The site posed a problem of mixed chemistry: its helices displayed leucines and tryptophans among charged and polar side chains, so a binder had to cover greasy surface without burying a charge unpaired. The target was a Saccharopolyspora protein containing a LmrA/YxaF-like transcriptional regulator C-terminal domain, and the binder was a nanobody.

Target sequence: MATVALEASAESPQVRTACDDAYRSWLRQLTTKFEEWGVTRAEQRAVAALSMLEGALLLCRVQRGLTPLQTVADQLVELLTAARTEES

Starting nanobody: QVQLQESGGGLVQAGGSLRLSCAASGSISLIFATGWYRQAPGKQRELVAAIFSNGATLYANSVKGRFTISRDNAANTVYLQMNSLKPEDTAVYYCNVLTVSRPPGLPDYWGQGTQVTVSS

Every structure here, and every gain, loss or tie, was computed rather than measured. Residues are numbered sequentially along each chain, not by an antibody scheme. Each mutant was made from and compared with the reference, the best design up to that point, and all mutations were in the nanobody.

## Mutant 1: p.Asn54His

The short version for p.Asn54His: much worse predicted binding. In CDR2, Asn54 had rested against the target's Asp74 and Val77. The histidine mutant could not be placed reliably, so the idea that its larger ring crowded this spot remained an inference.

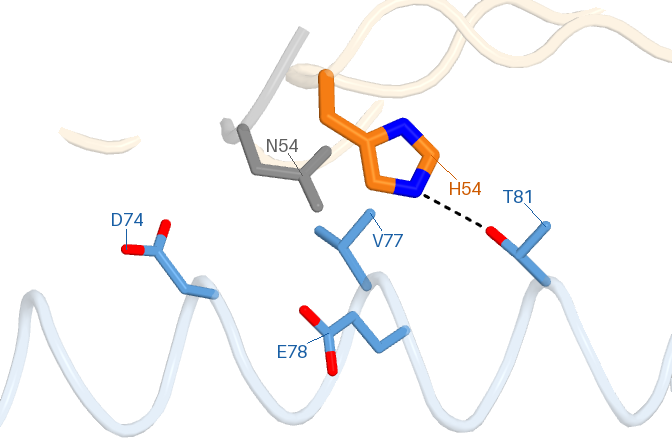
The p.Asn54His site near target Asp74, Val77, Glu78 and Thr81, with the old side chain gray, the new one orange and target residues blue. Here and below, any dashes link polar atoms that lie close in one sampled model; the description keeps to bonds found in a majority of the models.

## Mutant 2: p.Ser53Ala

The predicted consequence of p.Ser53Ala was weakened binding. Ser53 in CDR2 had only grazed target Ala73, Asp74 and Val77. Alanine made no lasting contact, and the nanobody's Phe32 lost target Leu80. The serine hydroxyl may have helped position the neighbouring loops.

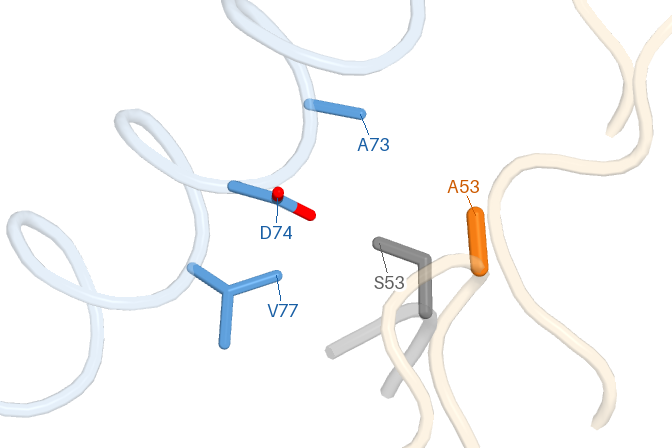
The p.Ser53Ala site with target Ala73, Asp74 and Val77.

## Mutant 3: p.Phe32Val

Under p.Phe32Val, the modelled interaction was disfavoured. Phe32 in CDR1 had spanned target Trp37, Ala73, Leu76, Val77 and Leu80. Valine no longer reached Trp37 or Leu80, and the nanobody shifted. Other binder residues picked up those contacts, but apparently could not replace a ring that filled the hydrophobic patch.

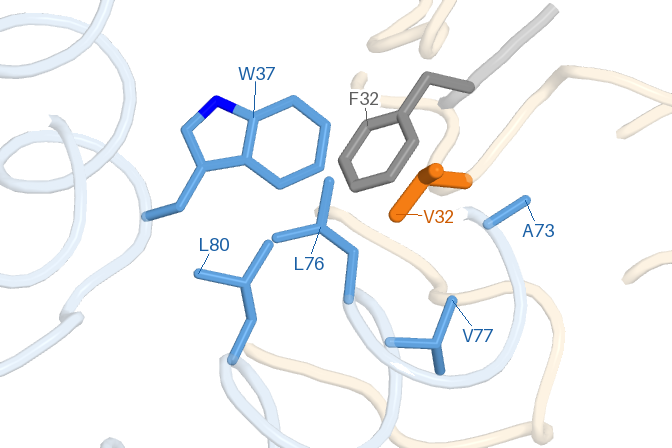
The p.Phe32Val site with target Trp37, Ala73, Leu76, Val77 and Leu80.

## Mutant 4: p.Leu106Ile

The p.Leu106Ile mutation was expected to improve binding. Leu106 in CDR3 had touched target Leu30 and Leu53. Isoleucine kept Leu30, exchanged Leu53 for Trp26 and gained a backbone hydrogen bond to target Gln29. Branching closer to the backbone may have seated the loop better. This mutant became the reference.

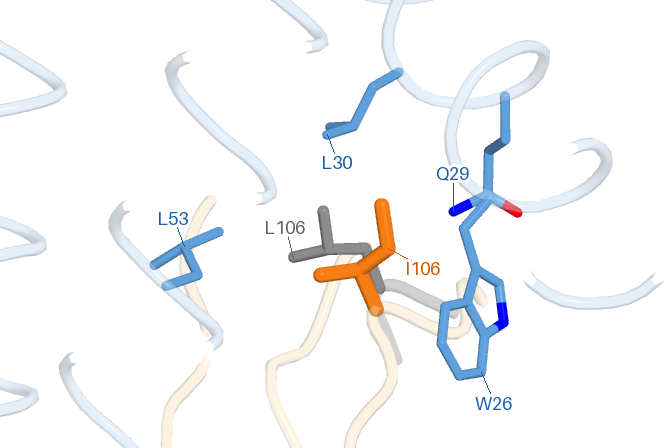
The p.Leu106Ile site with target Trp26, Gln29, Leu30 and Leu53.

## Mutant 5: p.Leu58Pro

The p.Leu58Pro mutant was predicted to bind far less strongly. Leu58 in CDR2 had lain against target Trp37 and Arg84, and proline kept only Arg84. The pose moved, and the nanobody's Phe32 also left Trp37. Proline restricts the backbone and lacks an amide hydrogen, so distortion may have compounded the lost packing.

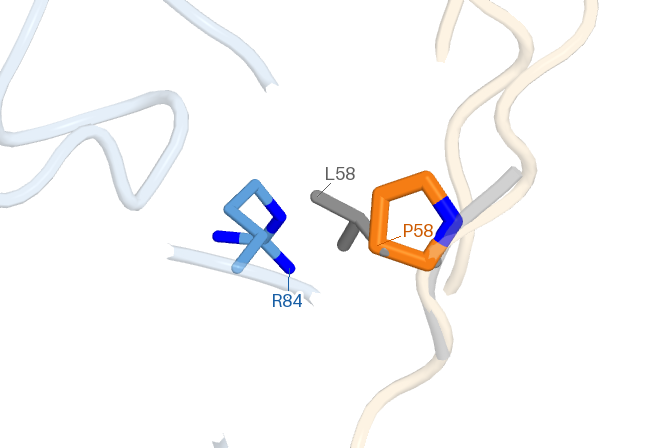
The p.Leu58Pro site with target Arg84, the old binder overlaid on the new pose.

## Mutant 6: p.Leu58Val

The short version for p.Leu58Val: worse predicted binding. Valine also kept target Arg84 and lost Trp37, this time without moving the nanobody. Being one carbon shorter than leucine, it seemed unable to reach the indole ring.

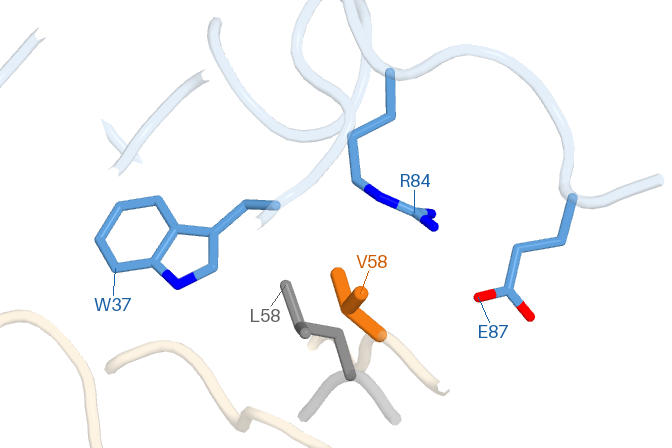
The p.Leu58Val site with target Trp37, Arg84 and Glu87.

## Mutant 7: p.Val100Tyr

The computed consequence of p.Val100Tyr was greatly weakened binding. Val100 in CDR3 had nestled among target Leu53, Leu57 and Leu69. Tyrosine lost Leu57 and the pose shifted, taking the nanobody's Phe32 off target Trp37 and Leu80. New hydrogen bonds elsewhere did not compensate. The ring was probably too bulky for this leucine cluster.

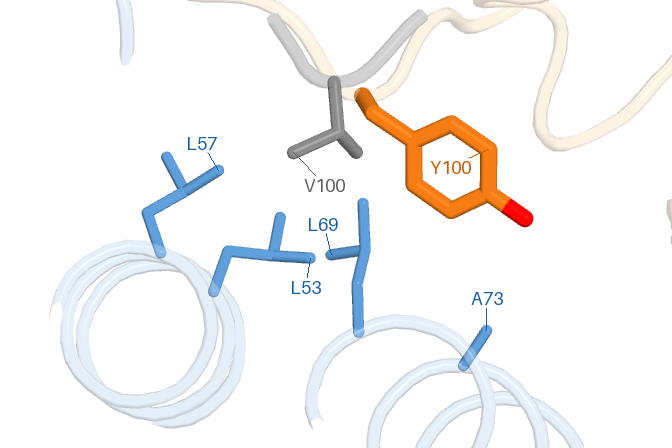
The p.Val100Tyr site with target Leu53, Leu57, Leu69 and Ala73.

## Mutant 8: p.Arg102Tyr

Under p.Arg102Tyr, the predicted interaction was essentially unaffected. Arg102 in CDR3 had brushed target Leu57 and Arg61. Tyrosine lay against both and hydrogen-bonded to the Leu57 backbone. These contacts brought no clear benefit, perhaps because an exposed hydrogen bond merely replaces one with water. Arginine stayed.

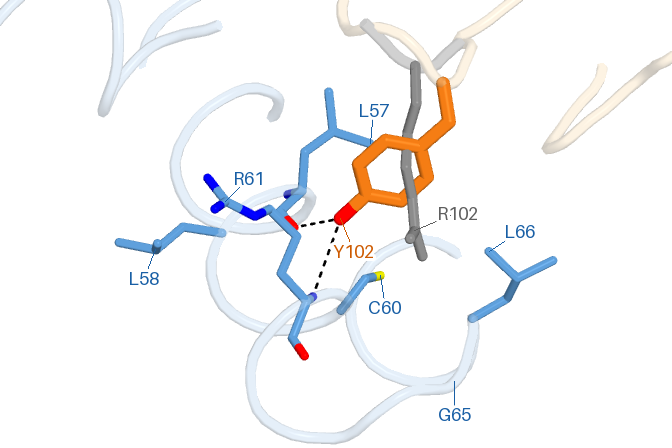
The p.Arg102Tyr site with target Leu57, Leu58, Cys60, Arg61, Gly65 and Leu66.

## Mutant 9: p.Gly105Leu

The p.Gly105Leu mutation was expected to leave binding about as it was. Gly105 in CDR3 had skimmed target Trp26 and Glu54, whereas leucine pressed against both, along with Leu50 and Leu57. The contacts did not explain why this extra packing earned nothing, and glycine was kept.

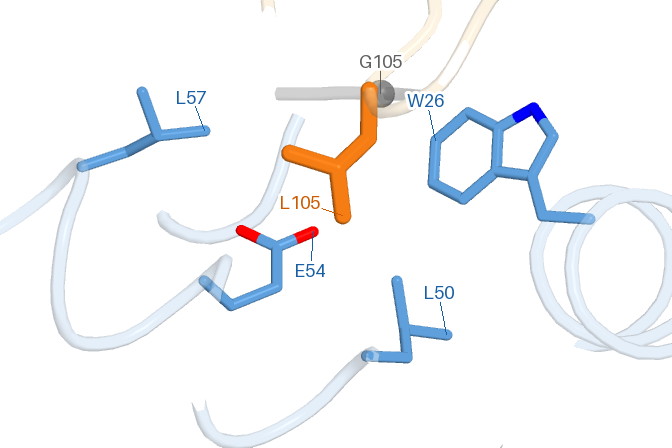
The p.Gly105Leu site with target Trp26, Leu50, Glu54 and Leu57.

## Mutant 10: p.Asp108Trp

The p.Asp108Trp mutant was predicted to bind less strongly. Asp108 in CDR3 had formed a salt bridge with target Lys33. The nanobody now adopted a different pose, with tryptophan against target Leu66, Leu69 and Gln70. Losing the charge pair may have removed an anchor, although the added bulk could also have been responsible.

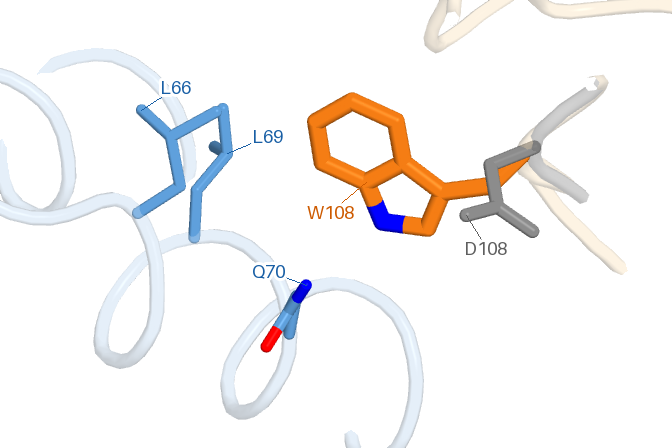
The p.Asp108Trp site with target Leu66, Leu69 and Gln70, the old binder overlaid on the new pose.

## Mutant 11: p.Leu30Phe

The short version for p.Leu30Phe: better predicted binding. In the reference, the nanobody's Leu30 in CDR1 had reached only target Leu69. Phenylalanine kept that contact and extended over Gln70 and Ala73. A flat ring plausibly covered more of the helix, helped by the room that a small alanine leaves. This mutant became the reference, carrying p.Leu30Phe + p.Leu106Ile.

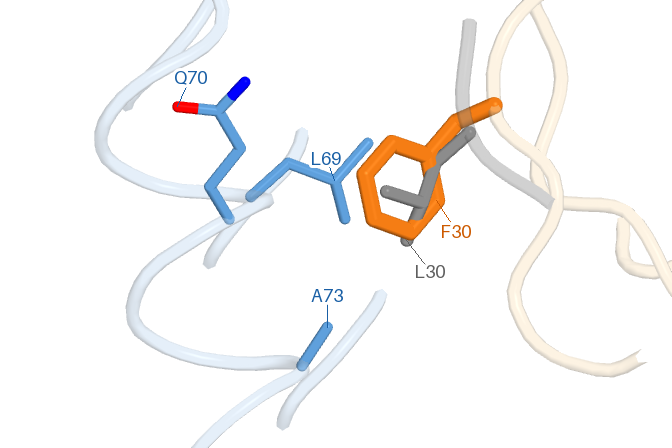
The p.Leu30Phe site with target Leu69, Gln70 and Ala73.

## Mutant 12: p.Arg102Tyr

The predicted consequence of p.Arg102Tyr in the new reference was preserved binding. Arginine had leaned on target Leu57, while tyrosine met Arg61 through packing and a hydrogen bond. Different contacts with the same result suggested a tolerant position, and arginine again stayed.

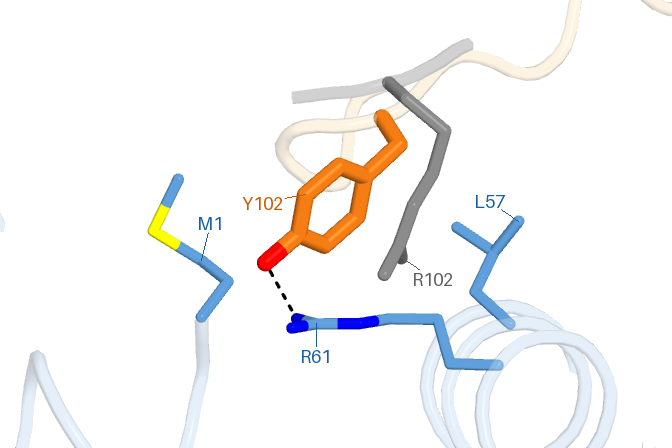
The p.Arg102Tyr site with target Met1, Leu57 and Arg61.

## Mutant 13: p.Leu58Tyr

Under p.Leu58Tyr, the modelled interaction was disfavoured. Tyrosine kept leucine's contacts with target Trp37 and Arg84, but the nanobody's Leu98 lost Trp37 and its Phe32 lost target Leu80. Reaching the tryptophan was therefore not enough. Position 58 apparently had to do so without disturbing the surrounding packing.

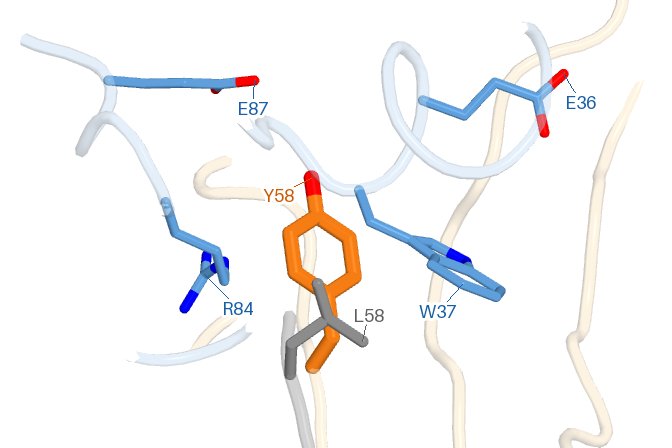
The p.Leu58Tyr site with target Glu36, Trp37, Arg84 and Glu87.

## Mutant 14: p.Phe52Tyr

The p.Phe52Tyr mutation was expected to weaken binding severely. Phe52 in CDR2 had sat against target Trp37 and Val77, and no trustworthy arrangement emerged for the mutant. The only addition was a hydroxyl, which may have found neither space nor a polar partner in these greasy surroundings.

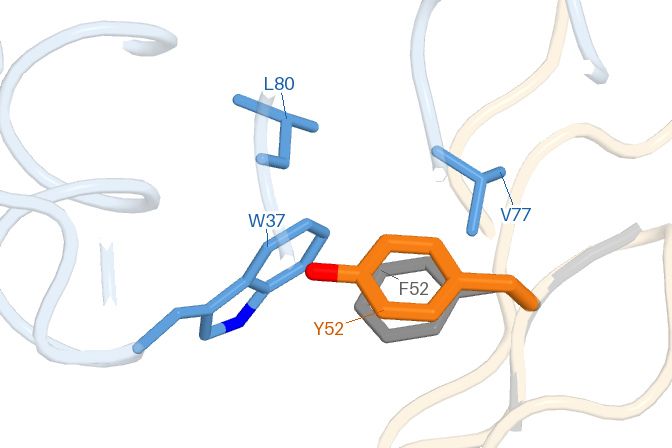
The p.Phe52Tyr site with target Trp37, Val77 and Leu80.

## Mutant 15: p.Gly105Leu

The p.Gly105Leu mutant was predicted to bind about as strongly as the current reference, whose glycine only skimmed target Trp26. Leucine again met Trp26, Leu50, Glu54 and Leu57. The nanobody's Ile106 gave up Trp26 for target Leu50 and Leu53, suggesting that packing was partly redistributed. The mutation was not kept.

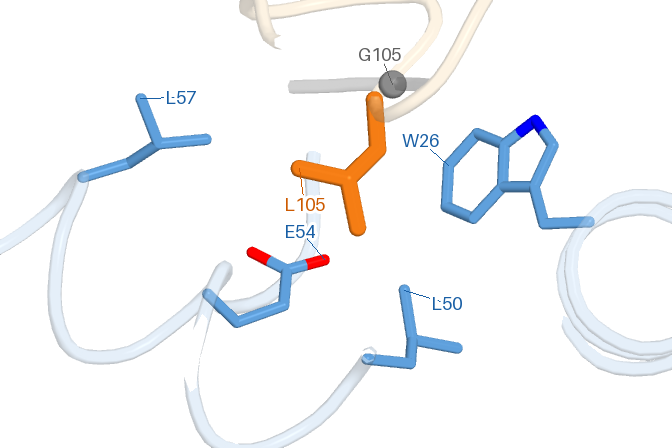
The p.Gly105Leu site with target Trp26, Leu50, Glu54 and Leu57.

## Mutant 16: p.Pro103Ala

The short version for p.Pro103Ala: no predicted change. Neither proline nor alanine held a consistent target contact at this CDR3 position, although the nanobody's Ile106 traded target Trp26 for Leu50. Proline's rigidity seemed dispensable, but with nothing gained it remained.

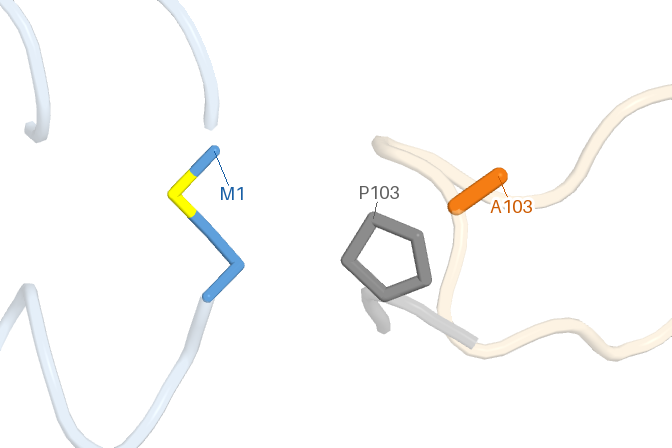
The p.Pro103Ala site with target Met1.

## Mutant 17: p.Gly105Ile

The computed consequence of p.Gly105Ile was preserved binding. Isoleucine settled against target Trp26, which glycine had only grazed, and against Leu50. The nanobody's Pro104 gained Trp26 while its Ile106 lost it, so neighbours may simply have been sharing the same surface. Glycine was retained.

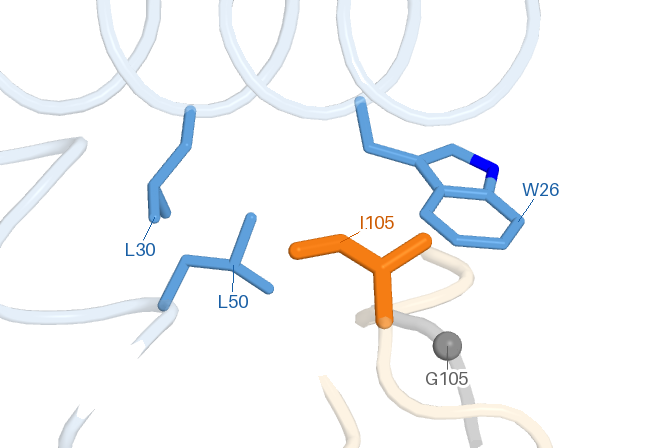
The p.Gly105Ile site with target Trp26, Leu30 and Leu50.

## Mutant 18: p.Gly105Val

Under p.Gly105Val, the predicted interaction was largely unaffected. Like glycine, valine made only glancing contact with target Trp26. The nanobody's Ile106 lost that residue, and its Pro103 gained target Met1. Position 105 thus tolerated every aliphatic side chain tried without rewarding any, and the reference stood.

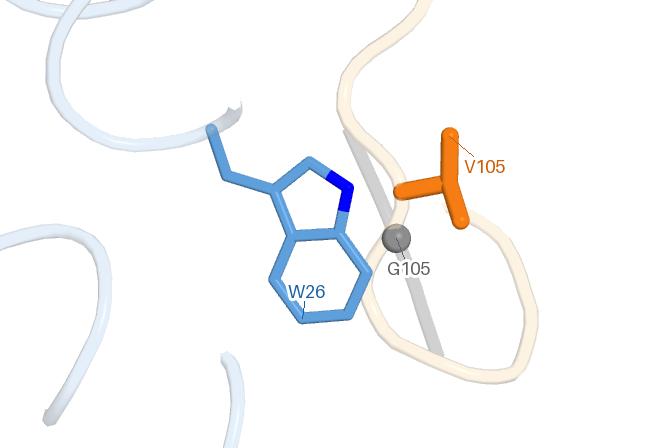
The p.Gly105Val site with target Trp26.

## Mutant 19: p.Asp108Glu

The p.Asp108Glu mutation was expected to leave binding roughly as it was. Glutamate kept the salt bridge to target Lys33 and the contact with Gln29, though not aspartate's packing against the lysine. The nanobody's Tyr37 gained a hydrogen bond to Lys33. Set beside the tryptophan mutant, this suggested that charge mattered more than exact length. Aspartate stayed.

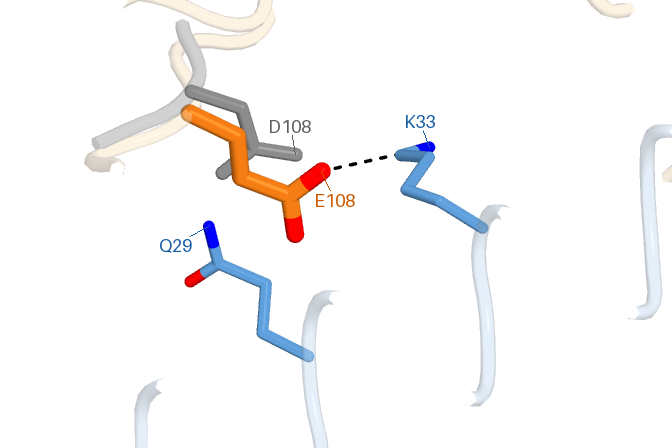
The p.Asp108Glu site with target Gln29 and Lys33.

## What the target wanted

The best design was p.Leu30Phe + p.Leu106Ile. It was predicted to bind far better than the starting nanobody, with moderate confidence in the modelled interface.

Final nanobody: QVQLQESGGGLVQAGGSLRLSCAASGSISFIFATGWYRQAPGKQRELVAAIFSNGATLYANSVKGRFTISRDNAANTVYLQMNSLKPEDTAVYYCNVLTVSRPPGIPDYWGQGTQVTVSS

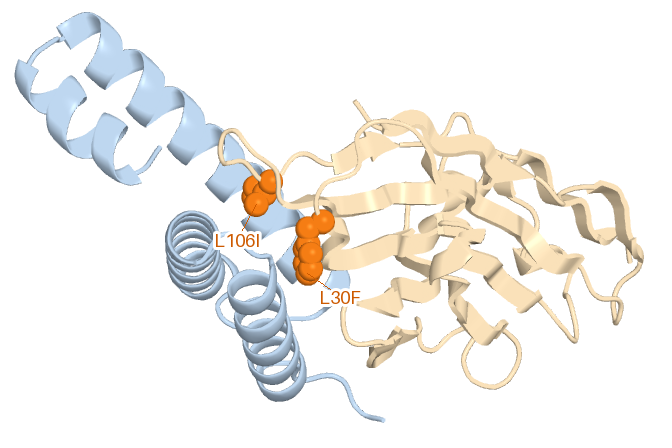
The final complex, with the target pale blue, the binder pale orange and the side chains that differ from the start as orange spheres.

The predictions favoured a closely fitted hydrophobic core around target Trp37 and Val77, built from phenylalanines at binder positions 32 and 52 and leucine at 58. Beside it, they preferred the small polar Ser53 and Asn54 to the replacements tried. They also favoured phenylalanine at binder position 30 along the helix bearing target Leu69 and Ala73, compact valine at 100 in the target's leucine cluster, and isoleucine at 106 near target Trp26, Gln29 and Leu30.

Among polar contacts, they supported an acidic residue at binder position 108 facing target Lys33. The binder's Asn96 also engaged that lysine, and its framework Tyr37 and Arg45 engaged target Glu36, but none of these was tested.

The changes to avoid, by these predictions, were shrinking binder residue 32, adding a hydroxyl at 52, putting proline, valine or tyrosine at 58, and placing bulky rings at 54, 100 or 108. Binder positions 102, 103 and 105 tolerated the substitutions tried, but extra contacts there brought no clear predicted gain.